# Mutating an antibody Fv against a Bacteroidota glycosyl hydrolase family 36 C-terminal domain-containing protein

The target was a glycosyl hydrolase family 36 C-terminal domain-containing protein from Bacteroidota, or possibly one domain of it.

Target sequence: MDLWRGGNIANKASKLVDNLDLGQFVNKIGDYEVYENGEVFYRTMSKEHYEELLKTGRMIGTGETTTSPTRAFSESYEGYLVQFKMKRGTIDELKLIGVTDGNPLVKRLFGKMPMNSEVAGNWSKSKARFKVETLRTTNSKQVNIALGQGEALNIFNNNIIEYQLIKIIKK

Starting Fv, with heavy and light chains each numbered sequentially: VH: QVQLVESGPGRVKPSQTLSLTCTVSGDSIDIDNYQWNWIRQPAGKELEWIGRIARFGRTKYNPSLKSRVTISVDRSKNEFSLTLNSVTAADTAVYFCGRGAFNGVIVYWGQGTLVTVSS VL: AIQMTQSPSTLSASVGDRVTITCRASQDISLRLAWYQQKPGKAPKLLIYDAGLLQSGVPTRFSGSGSGTEFTLTISSLQPDDFASYYCQQRYSYRTFGRGTKVEIK

Predicted structure:
Amino acid sequence: MDLWRGGNIANKASKLVDNLDLGQFVNKIGDYEVYENGEVFYRTMSKEHYEELLKTGRMIGTGETTTSPTRAFSESYEGYLVQFKMKRGTIDELKLIGVTDGNPLVKRLFGKMPMNSEVAGNWSKSKARFKVETLRTTNSKQVNIALGQGEALNIFNNNIIEYQLIKIIKK
Amino acid sequence: QVQLVESGPGRVKPSQTLSLTCTVSGDSIDIDNYQWNWIRQPAGKELEWIGRIARFGRTKYNPSLKSRVTISVDRSKNEFSLTLNSVTAADTAVYFCGRGAFNGVIVYWGQGTLVTVSS
Amino acid sequence: AIQMTQSPSTLSASVGDRVTITCRASQDISLRLAWYQQKPGKAPKLLIYDAGLLQSGVPTRFSGSGSGTEFTLTISSLQPDDFASYYCQQRYSYRTFGRGTKVEIK
């Protein structure tokens, strides 16, 4: 069972809408929230990577470079929790180069895409990996988009409208 | 070395439009990586952020001024500008332009230019 | 709009003193607060961003702390160059400056 309570949850904004001047809520794609003025992604990163983001306006890749549609998932990691406001259409651009590990939740929420196992070489240089993760606080599943270190990360970085550091998480 | 210089009239009559230009030297105007701000300060009072223009040409304005403010960029002249309509004596201030980092904090400031609104 | 309450409005201190300036936000602004220094007739200078991150070239005697609604700027040992006005600015929703704290020689 998805963490959705029927179809209504797919169209309901989270109560934790932060202050990126997002405008009216439009819909969700998976759990990623789409607003009039942008699409919202979360990632907790190291201090060093946050400092590089400040310097360059671009996110540094780490192996998988996983983003989260929810603040709550990213709060489970130690580091600098960043909320990104992305250009409208970013999720669709990432879907065009998307790969899946075969979990049917990805197909249901994002549509059909090639298997990760079918990518020549390493997916991280050319694809976005749509992977199912468990939100530890609710034990519910969500699909996270991993950007890797190549084309998907470039798409993401070229589409950042703005970002905010919303919490430093210590454990 | 990046420098910002404000220019425009020192005096504007009430109900008229205040227009200021910030000329940027030492670097090109880059709205993809920087935010381009206007800030003002009445004599002896606190700073007031007016607004900024940023990536994709997106603008953000102080809600108290939004109905009267336009910020625009002219890449060919390496300038950005402020237009403030329907001014009153309350708009008398030193006006600063500023280049903000991508996260919006303003590192490079102009020297400021005094604009007096009077008959 | 988010109100920023800055205290004290004026502070008298001597060289070598530890100086603490407080800024309170009318709502939770997370870490989205900056501190600026301004001398008469000059543009402001960025000191601290994201509540506690020191801007490049700013002396280490300056530090910032806090999150949510309450923030502090501390000067560990006041120097002659530090007599100035100090402003906090929130960047959570639009931008709002505090009213400033003037640090004067005692």
């Amino acid at each position: 069972m998805d963490l959705w309570r029927g179809g209504n949850i797919a169209n309901k904004a989270s109560k934790l809408v932060d202050n990126l001047d997002l405008g009216q809520f439009v819909n969700k794609i998976g759990d990623y929230e789409v607003y009039e003025n942008g699409e919202v992604f979360y990632r907790t990163m190291s201090k060093e990577h946050y400092e590089e983001l400040l310097k360059t306006g671009r996110m540094i890749g780490t192996g998988e470079t996983t983003t989260s549609p929810t603040r709550a998932f990213s709060e489970s990691y130690e580091g600098y929790l960043v909320q990104f406001k992305m250009k409208r259409g970013t999720i669709d651009e990432l879907k065009l180069i998307g790969v899946t590990d075969g979990n049917p939740l990805v197909k249901r929420l994002f549509g059909k895409m090639p298997m990760n196992s079918e990518v020549a070489g390493n997916w991280s240089k050319s694809k976005a990996r749509f992977k199912v993760e468990t939100l530890r606080t609710t034990n519910s599943k969500q699909v996270n988009i991993a950007l890797g270190q190549g084309e998907a990360l470039n798409i993401f970085n070229n589409n950042i409208i703005e970002y905010q550091l919303i919490k430093i998480i210590k454990k | 070395q990046v420098q910002l210089v404000e220019s425009g009239p020192g005096r504007v009559k009430p109900s008229q439009t205040l227009s200021l230009t910030c000329t940027v030297s030492g670097d090109s105007i880059d709205i993809d990586n920087y935010q381009w701000n206007w800030i003002r300060q009445p004599a002896g009072k606190e700073l007031e952020w007016i607004g900024r223009i940023a990536r994709f040409g997106r603008t953000k304005y102080n809600p108290s001024l939004k109905s009267r403010v336009t910020i625009s960029v002219d890449r060919s002249k390496n300038e950005f500008s402020l237009t403030l309509n329907s001014v009153t004596a309350a708009d008398t201030a030193v006006y600063f332009c500023g280049r903000g980092a991508f996260n919006g904090v303003i590192v490079y400031w102009g020297q400021g230019t005094l604009v007096t609104v009077s008959s | 709009a988010i109100q920023m309450t800055q205290s004290p409005s004026t502070l008298s201190a001597s060289v070598g003193d530890r100086v603490t300036i407080t800024c309170r936000a009318s709502q939770d602004i997370s870490l989205r607060l900056a501190w600026y220094q301004q001398k008469p007739g000059k543009a402001p200078k960025l000191l601290i961003y994201d509540a506690g991150l020191l801007q490049s070239g700013v002396p280490t005697r300056f530090s910032g702390s806090g999150s949510g609604t309450e923030f502090t700027l501390t000067i560990s040992s006041l120097q002659p160059d530090d007599f100035a006005s100090y402003y906090c600015q929130q960047r959570y929703s639009y931008r709002t400056f505090g009213r400033g704290t003037k640090v004067e020689i005692k």

All structures and changes in binding were predicted by a computational model, not measured.

Design 1. With heavy phenylalanine 56 to tryptophan, heavy arginine 58 to glycine and light leucine 53 to isoleucine, the Fv was predicted to bind far less avidly than the starting Fv, which remained the current lead. Originally, heavy Phe56 lay against target Lys87, Asn159 and Ile161, heavy Arg58 touched target Ile161 and hydrogen-bonded to the target Asn37 backbone, and light Leu53 rested on target Tyr50. The mutant could not be placed reliably, so crowding by tryptophan and loop flexibility from glycine were only possible causes.

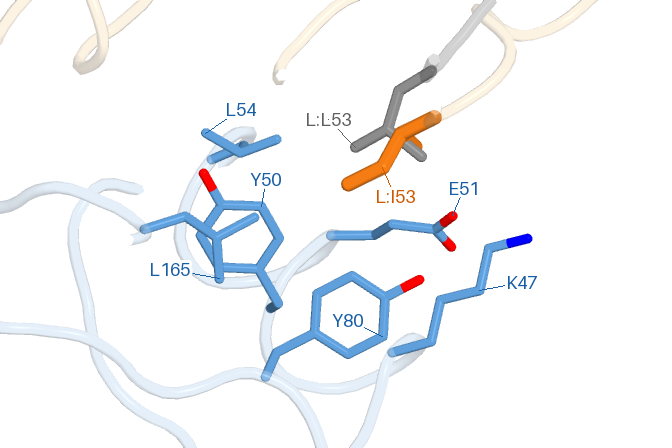
Light leucine 53 (gray) to isoleucine (orange), with target residues including Tyr50, Leu54 and Tyr80 in blue. Dashes in these pictures mark polar contacts in a single prediction; the text follows the consensus of the predictions, so the two can differ.

Design 2. What heavy arginine 52 to proline, heavy asparagine 103 to serine and light serine 93 to asparagine did was sharply reduce predicted binding. Heavy Arg52 had formed a salt bridge with target Glu162, heavy Asn103 had contacted target Leu54 and Tyr163, and light Ser93 had hydrogen-bonded to target Asn19. No dependable complex emerged. Proline cannot form a salt bridge and may have distorted CDR-H2, but its effect was not isolated.

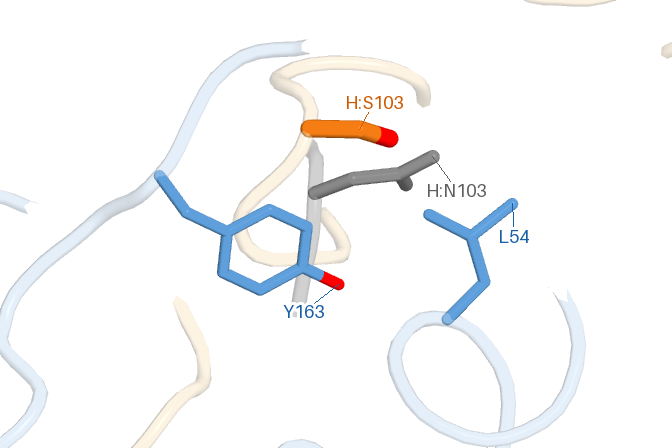
Heavy asparagine 103 to serine, with target Leu54 and Tyr163.

Design 3. Heavy phenylalanine 56 to tyrosine with light leucine 53 to arginine appeared to impair modelled binding severely. The new contacts could not be established. Both mutations added polarity where nonpolar side chains had met the target, at its Ile161 and Tyr50 respectively, and burying a hydroxyl or a charge there may have been costly.

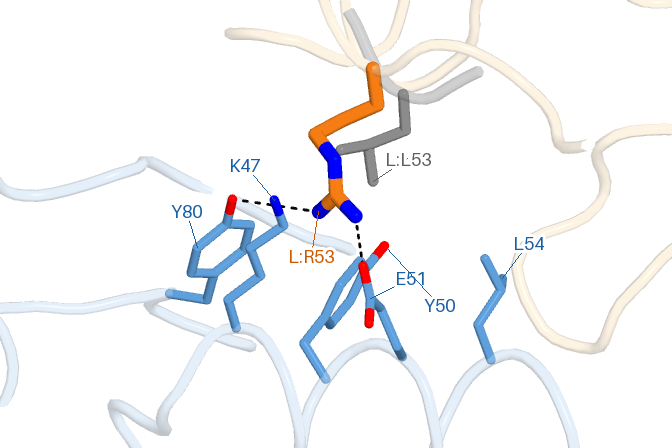
Light leucine 53 to arginine, with target Lys47, Tyr50, Glu51 and Tyr80.

Design 4. Against the current lead, the variant carrying heavy asparagine 33 to alanine, heavy arginine 55 to lysine and light leucine 33 to phenylalanine won on predicted affinity. Heavy Arg55 had hydrogen-bonded to the backbone of target Asn157 and Ile160, but sat near the like charge of target Arg58. Lysine kept those bonds, added one to the target Asn158 backbone, settled against target Ile160 and avoided the close charge. Its compact ammonium group probably suited the backbone carbonyls at this helix end.

Heavy position 33 only grazed target Thr56 before and after, and light position 33 made no stable contact, while heavy Ala101 gained a contact with target Leu54. No single mutation could be credited, and all three were carried forward as the current lead.

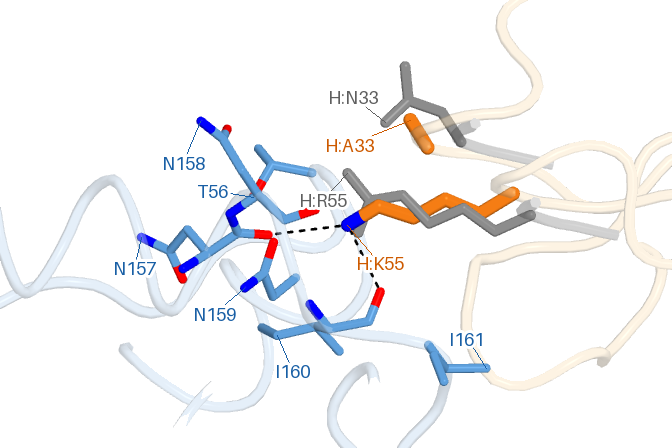
Heavy arginine 55 to lysine and heavy asparagine 33 to alanine, with target Thr56, Asn157, Asn158 and Ile160.

Design 5. The complex bearing heavy arginine 58 to phenylalanine, light leucine 31 to tryptophan and light aspartate 50 to valine was predicted to be much looser than with the current lead. Heavy Arg58 had leaned on target Ile161, both light residues had touched target Leu165, and light Asp50 had hydrogen-bonded to target Tyr50. The mutant's placement was uncertain, but valine cannot make that bond, and the aromatic rings may have fitted poorly.

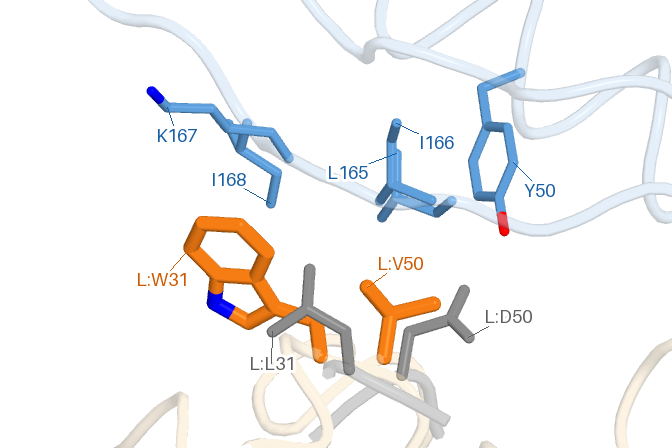
Light leucine 31 to tryptophan and light aspartate 50 to valine, with target Tyr50, Leu165 and Lys167.

Design 6. With heavy phenylalanine 56 to tyrosine, heavy arginine 58 to tryptophan and light serine 30 to tyrosine, the Fv was expected to bind far less avidly than the current lead. Both heavy residues had met target Ile161, while light Ser30 had only brushed target Leu165 and Ile166. Every replacement was larger, suggesting crowding, although no trustworthy structure was available to show it. Heavy Tyr56 was shared with design 3, which cast suspicion on it.

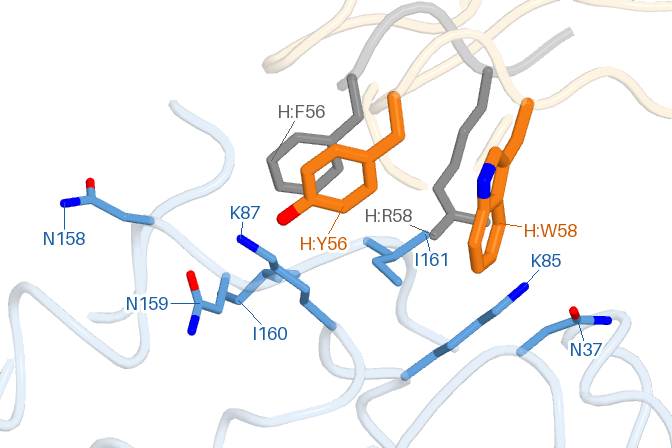
Heavy phenylalanine 56 to tyrosine and heavy arginine 58 to tryptophan, with target Lys85, Lys87, Asn159 and Ile161.

Design 7. The effect of heavy alanine 33 to asparagine and heavy lysine 55 to arginine was to reduce predicted binding. These reversions returned heavy Arg55 to the vicinity of target Arg58, removed the bond to the target Asn158 backbone and separated heavy Ala101 from target Leu54. Because light Phe33 stayed in place, the result indicated that one or both heavy mutations had contributed to the gain in design 4.

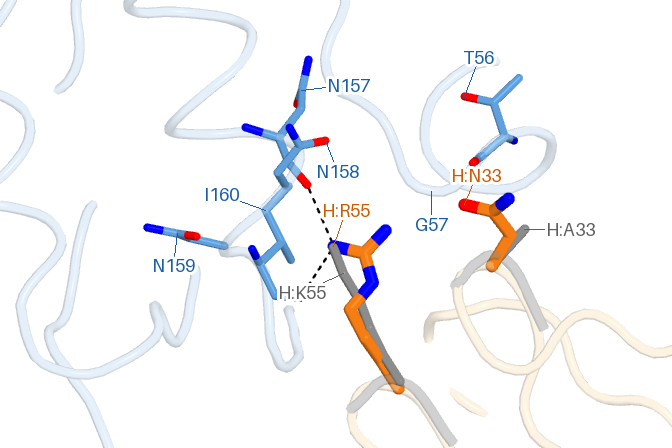
Heavy lysine 55 to arginine and heavy alanine 33 to asparagine, with target Thr56, Gly57, Asn157, Asn158 and Ile160.

Design 8. Heavy asparagine 103 to valine with light arginine 32 to lysine appeared to impair computed binding greatly. Heavy Val103 lost the contacts that asparagine had made with target Leu54 and Tyr163, and neighbouring heavy Phe102 lost target Gly57, suggesting that the branched side chain fitted CDR-H3 poorly. At light position 32, lysine exchanged a hydrogen bond to the target Tyr163 backbone for one to target Gln164 and also touched target Asn19. New contacts between heavy Tyr34 and target Lys55 did not compensate.

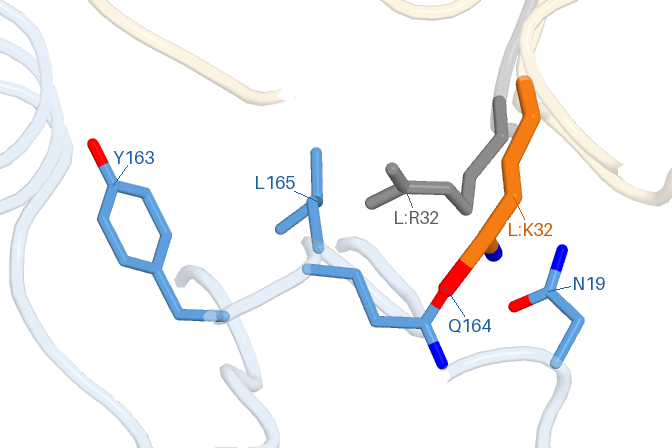
Light arginine 32 to lysine, with target Asn19, Tyr163 and Gln164.

Design 9. Against the current lead, the variant with heavy arginine 58 to glutamine, light tyrosine 49 to tryptophan and light aspartate 50 to glutamate lost on predicted affinity. Heavy Gln58 still touched target Ile161 without placing a positive charge near target Lys85, and light Trp49, in the framework, still met target Leu54. Light Glu50, however, gave up the bond to target Tyr50 and the contact with target Leu165. It lay instead on target Leu54, which heavy Ala101 no longer reached. Length as well as charge therefore seemed to matter at light position 50.

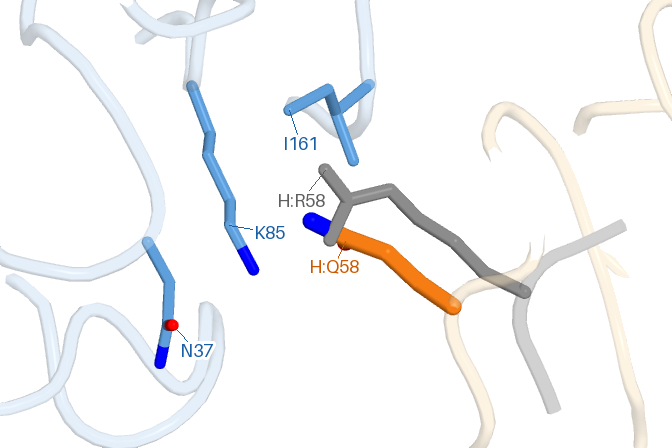
Heavy arginine 58 to glutamine, with target Asn37, Lys85 and Ile161.

Design 10. The complex bearing heavy alanine 33 to leucine, light tyrosine 49 to phenylalanine and light aspartate 50 to asparagine was modelled as far looser than with the current lead. Its geometry remained unresolved. Leucine may have been too large where alanine had skimmed target Thr56, phenylalanine removed a hydroxyl from the ring beside target Leu54, and neutral asparagine was plausibly a weaker hydrogen-bond partner for target Tyr50.

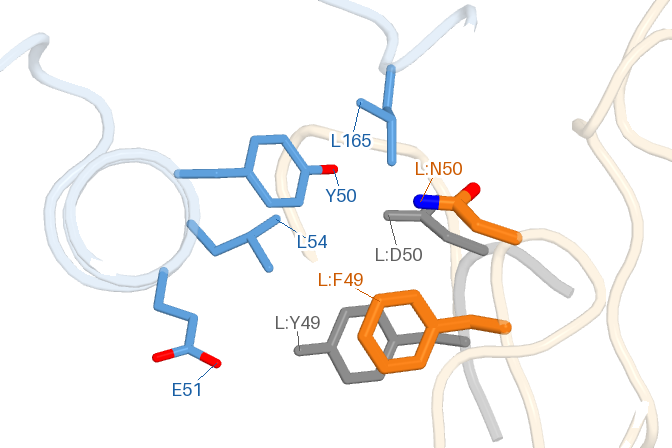
Light aspartate 50 to asparagine and light tyrosine 49 to phenylalanine, with target Tyr50, Leu54 and Leu165.

Design 11. With heavy tyrosine 34 to valine and heavy lysine 60 to threonine, the Fv was predicted to bind much as before, and the current lead was retained. The old contacts were marginal: heavy Tyr34 with target Lys55, and heavy Lys60 with target Asp21 and Glu162. Valine made no lasting contact, threonine hydrogen-bonded to target Asp21, and light Leu31 reached target Ile166. These changes apparently mattered little or cancelled out.

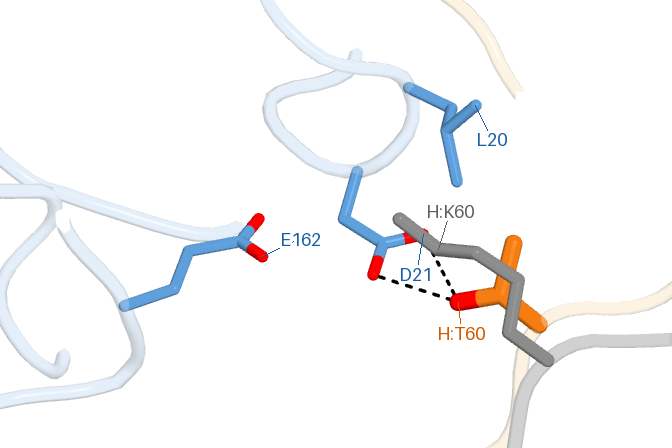
Heavy lysine 60 to threonine, with target Leu20, Asp21 and Glu162.

Design 12. What heavy phenylalanine 102 to tyrosine and light leucine 53 to glutamate did was greatly reduce predicted binding. Heavy Phe102 had nestled against target Gly57 and the stretch from target Ile160 to Tyr163, while light Leu53 had contacted target Tyr80. No reliable arrangement was found for the mutant. As in design 3, a hydroxyl and a charge were introduced at nonpolar contacts, and either could have been responsible.

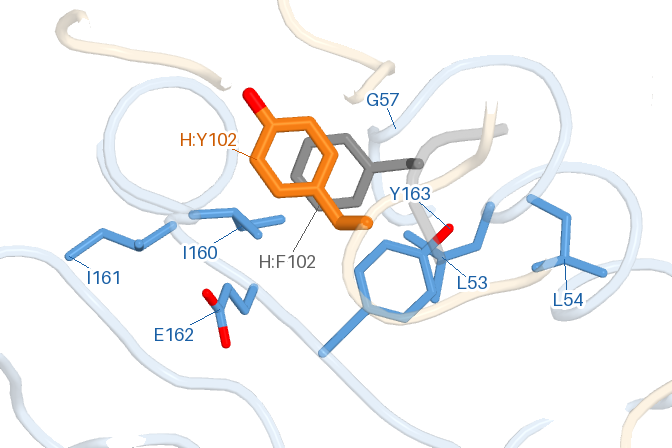
Heavy phenylalanine 102 to tyrosine, with target Gly57, Ile160, Ile161, Glu162 and Tyr163.

Design 13. Heavy tyrosine 34 to phenylalanine, heavy arginine 58 to isoleucine and light arginine 32 to lysine appeared to have little effect on modelled binding, and were not carried forward. Heavy Phe34 grazed target Lys55 as tyrosine had. Heavy Ile58 removed the like charge near target Lys85 but scarcely reached target Ile161. Light Lys32 again bonded to target Gln164 instead of the target Tyr163 backbone, and its tolerance here pointed to heavy Val103 as the likelier cause of the loss in design 8.

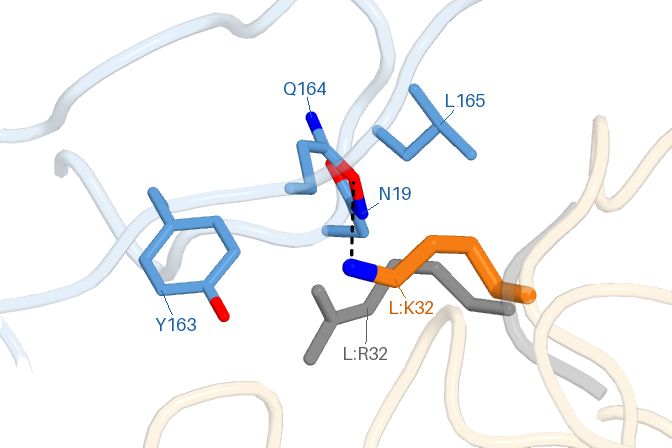
Light arginine 32 to lysine, with target Asn19, Tyr163, Gln164 and Leu165.

Design 14. Against the current lead, the variant with heavy phenylalanine 102 to leucine and light arginine 32 to methionine won on predicted affinity by a wide margin and replaced it. Heavy Leu102 kept contact with target Gly57, Ile160 and Tyr163 but not Ile161 or Glu162. Light Met32 lacked arginine's bond to the target Tyr163 backbone and lay against target Asn19 and Gln164.

Elsewhere, heavy Asn103 left target Leu54, hydrogen-bonded to target Tyr50 and used its own backbone to bond to target Gln164. Heavy Tyr34 also bonded to the target Lys55 backbone. The smaller, nonpolar side chains may have let CDR-H3 seat more favourably, although their contributions were not separated.

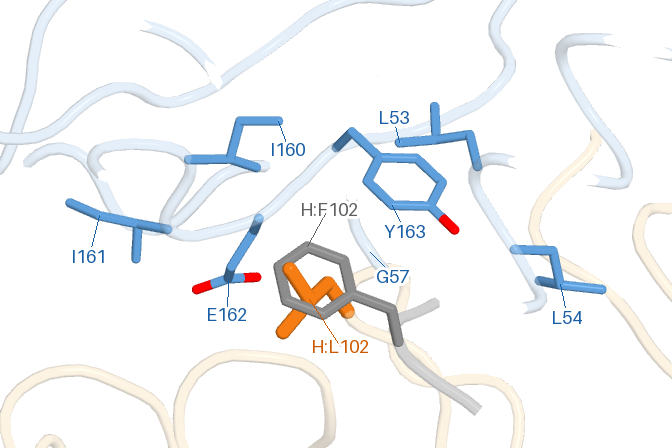
Heavy phenylalanine 102 to leucine, with target Leu54, Gly57, Ile160 and Tyr163.

Design 14 was the best overall, with a confidently modelled interface and far stronger predicted binding than the starting Fv. It carried heavy Ala33, heavy Lys55 and light Phe33 from design 4, together with heavy Leu102 and light Met32.

Final Fv: VH: QVQLVESGPGRVKPSQTLSLTCTVSGDSIDIDAYQWNWIRQPAGKELEWIGRIAKFGRTKYNPSLKSRVTISVDRSKNEFSLTLNSVTAADTAVYFCGRGALNGVIVYWGQGTLVTVSS VL: AIQMTQSPSTLSASVGDRVTITCRASQDISLMFAWYQQKPGKAPKLLIYDAGLLQSGVPTRFSGSGSGTEFTLTISSLQPDDFASYYCQQRYSYRTFGRGTKVEIK

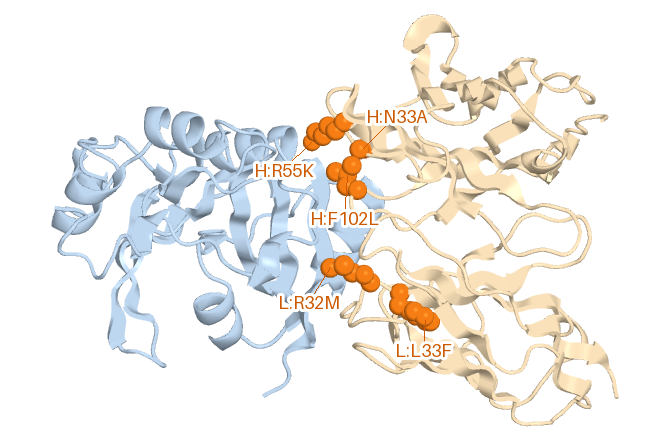
The final complex, with the target in pale blue, the Fv in pale orange and side chains that differ from the start as orange spheres.

Overall, the predictions favoured a binder that covered target Ile160 to Leu165, mostly a strand, and the helix bearing target Tyr50 and Leu54. On the heavy chain, this meant Arg52 for a salt bridge to target Glu162, Lys55 for the target backbone around Asn157, and nonpolar Phe56 on target Ile161. It also meant compact, hydrophobic Leu102 against target Ile160 and Tyr163, and polar Asn103 bonding to target Tyr50 and Gln164. On the light chain, the predictions favoured uncharged Met32 on target Gln164, short, acidic Asp50 for target Tyr50, Tyr49 on target Leu54, Leu31 on target Leu165, and Leu53 against target Tyr50 and Tyr80.

Heavy positions 34, 58 and 60 tolerated some substitutions before the last step. The predictions disfavoured designs with larger aromatics at heavy 56 or 58, added polarity at heavy 102 or light 53, or replacement of heavy Arg52, heavy Asn103 or light Asp50. Because every design combined mutations, each preference for a single position remained an inference.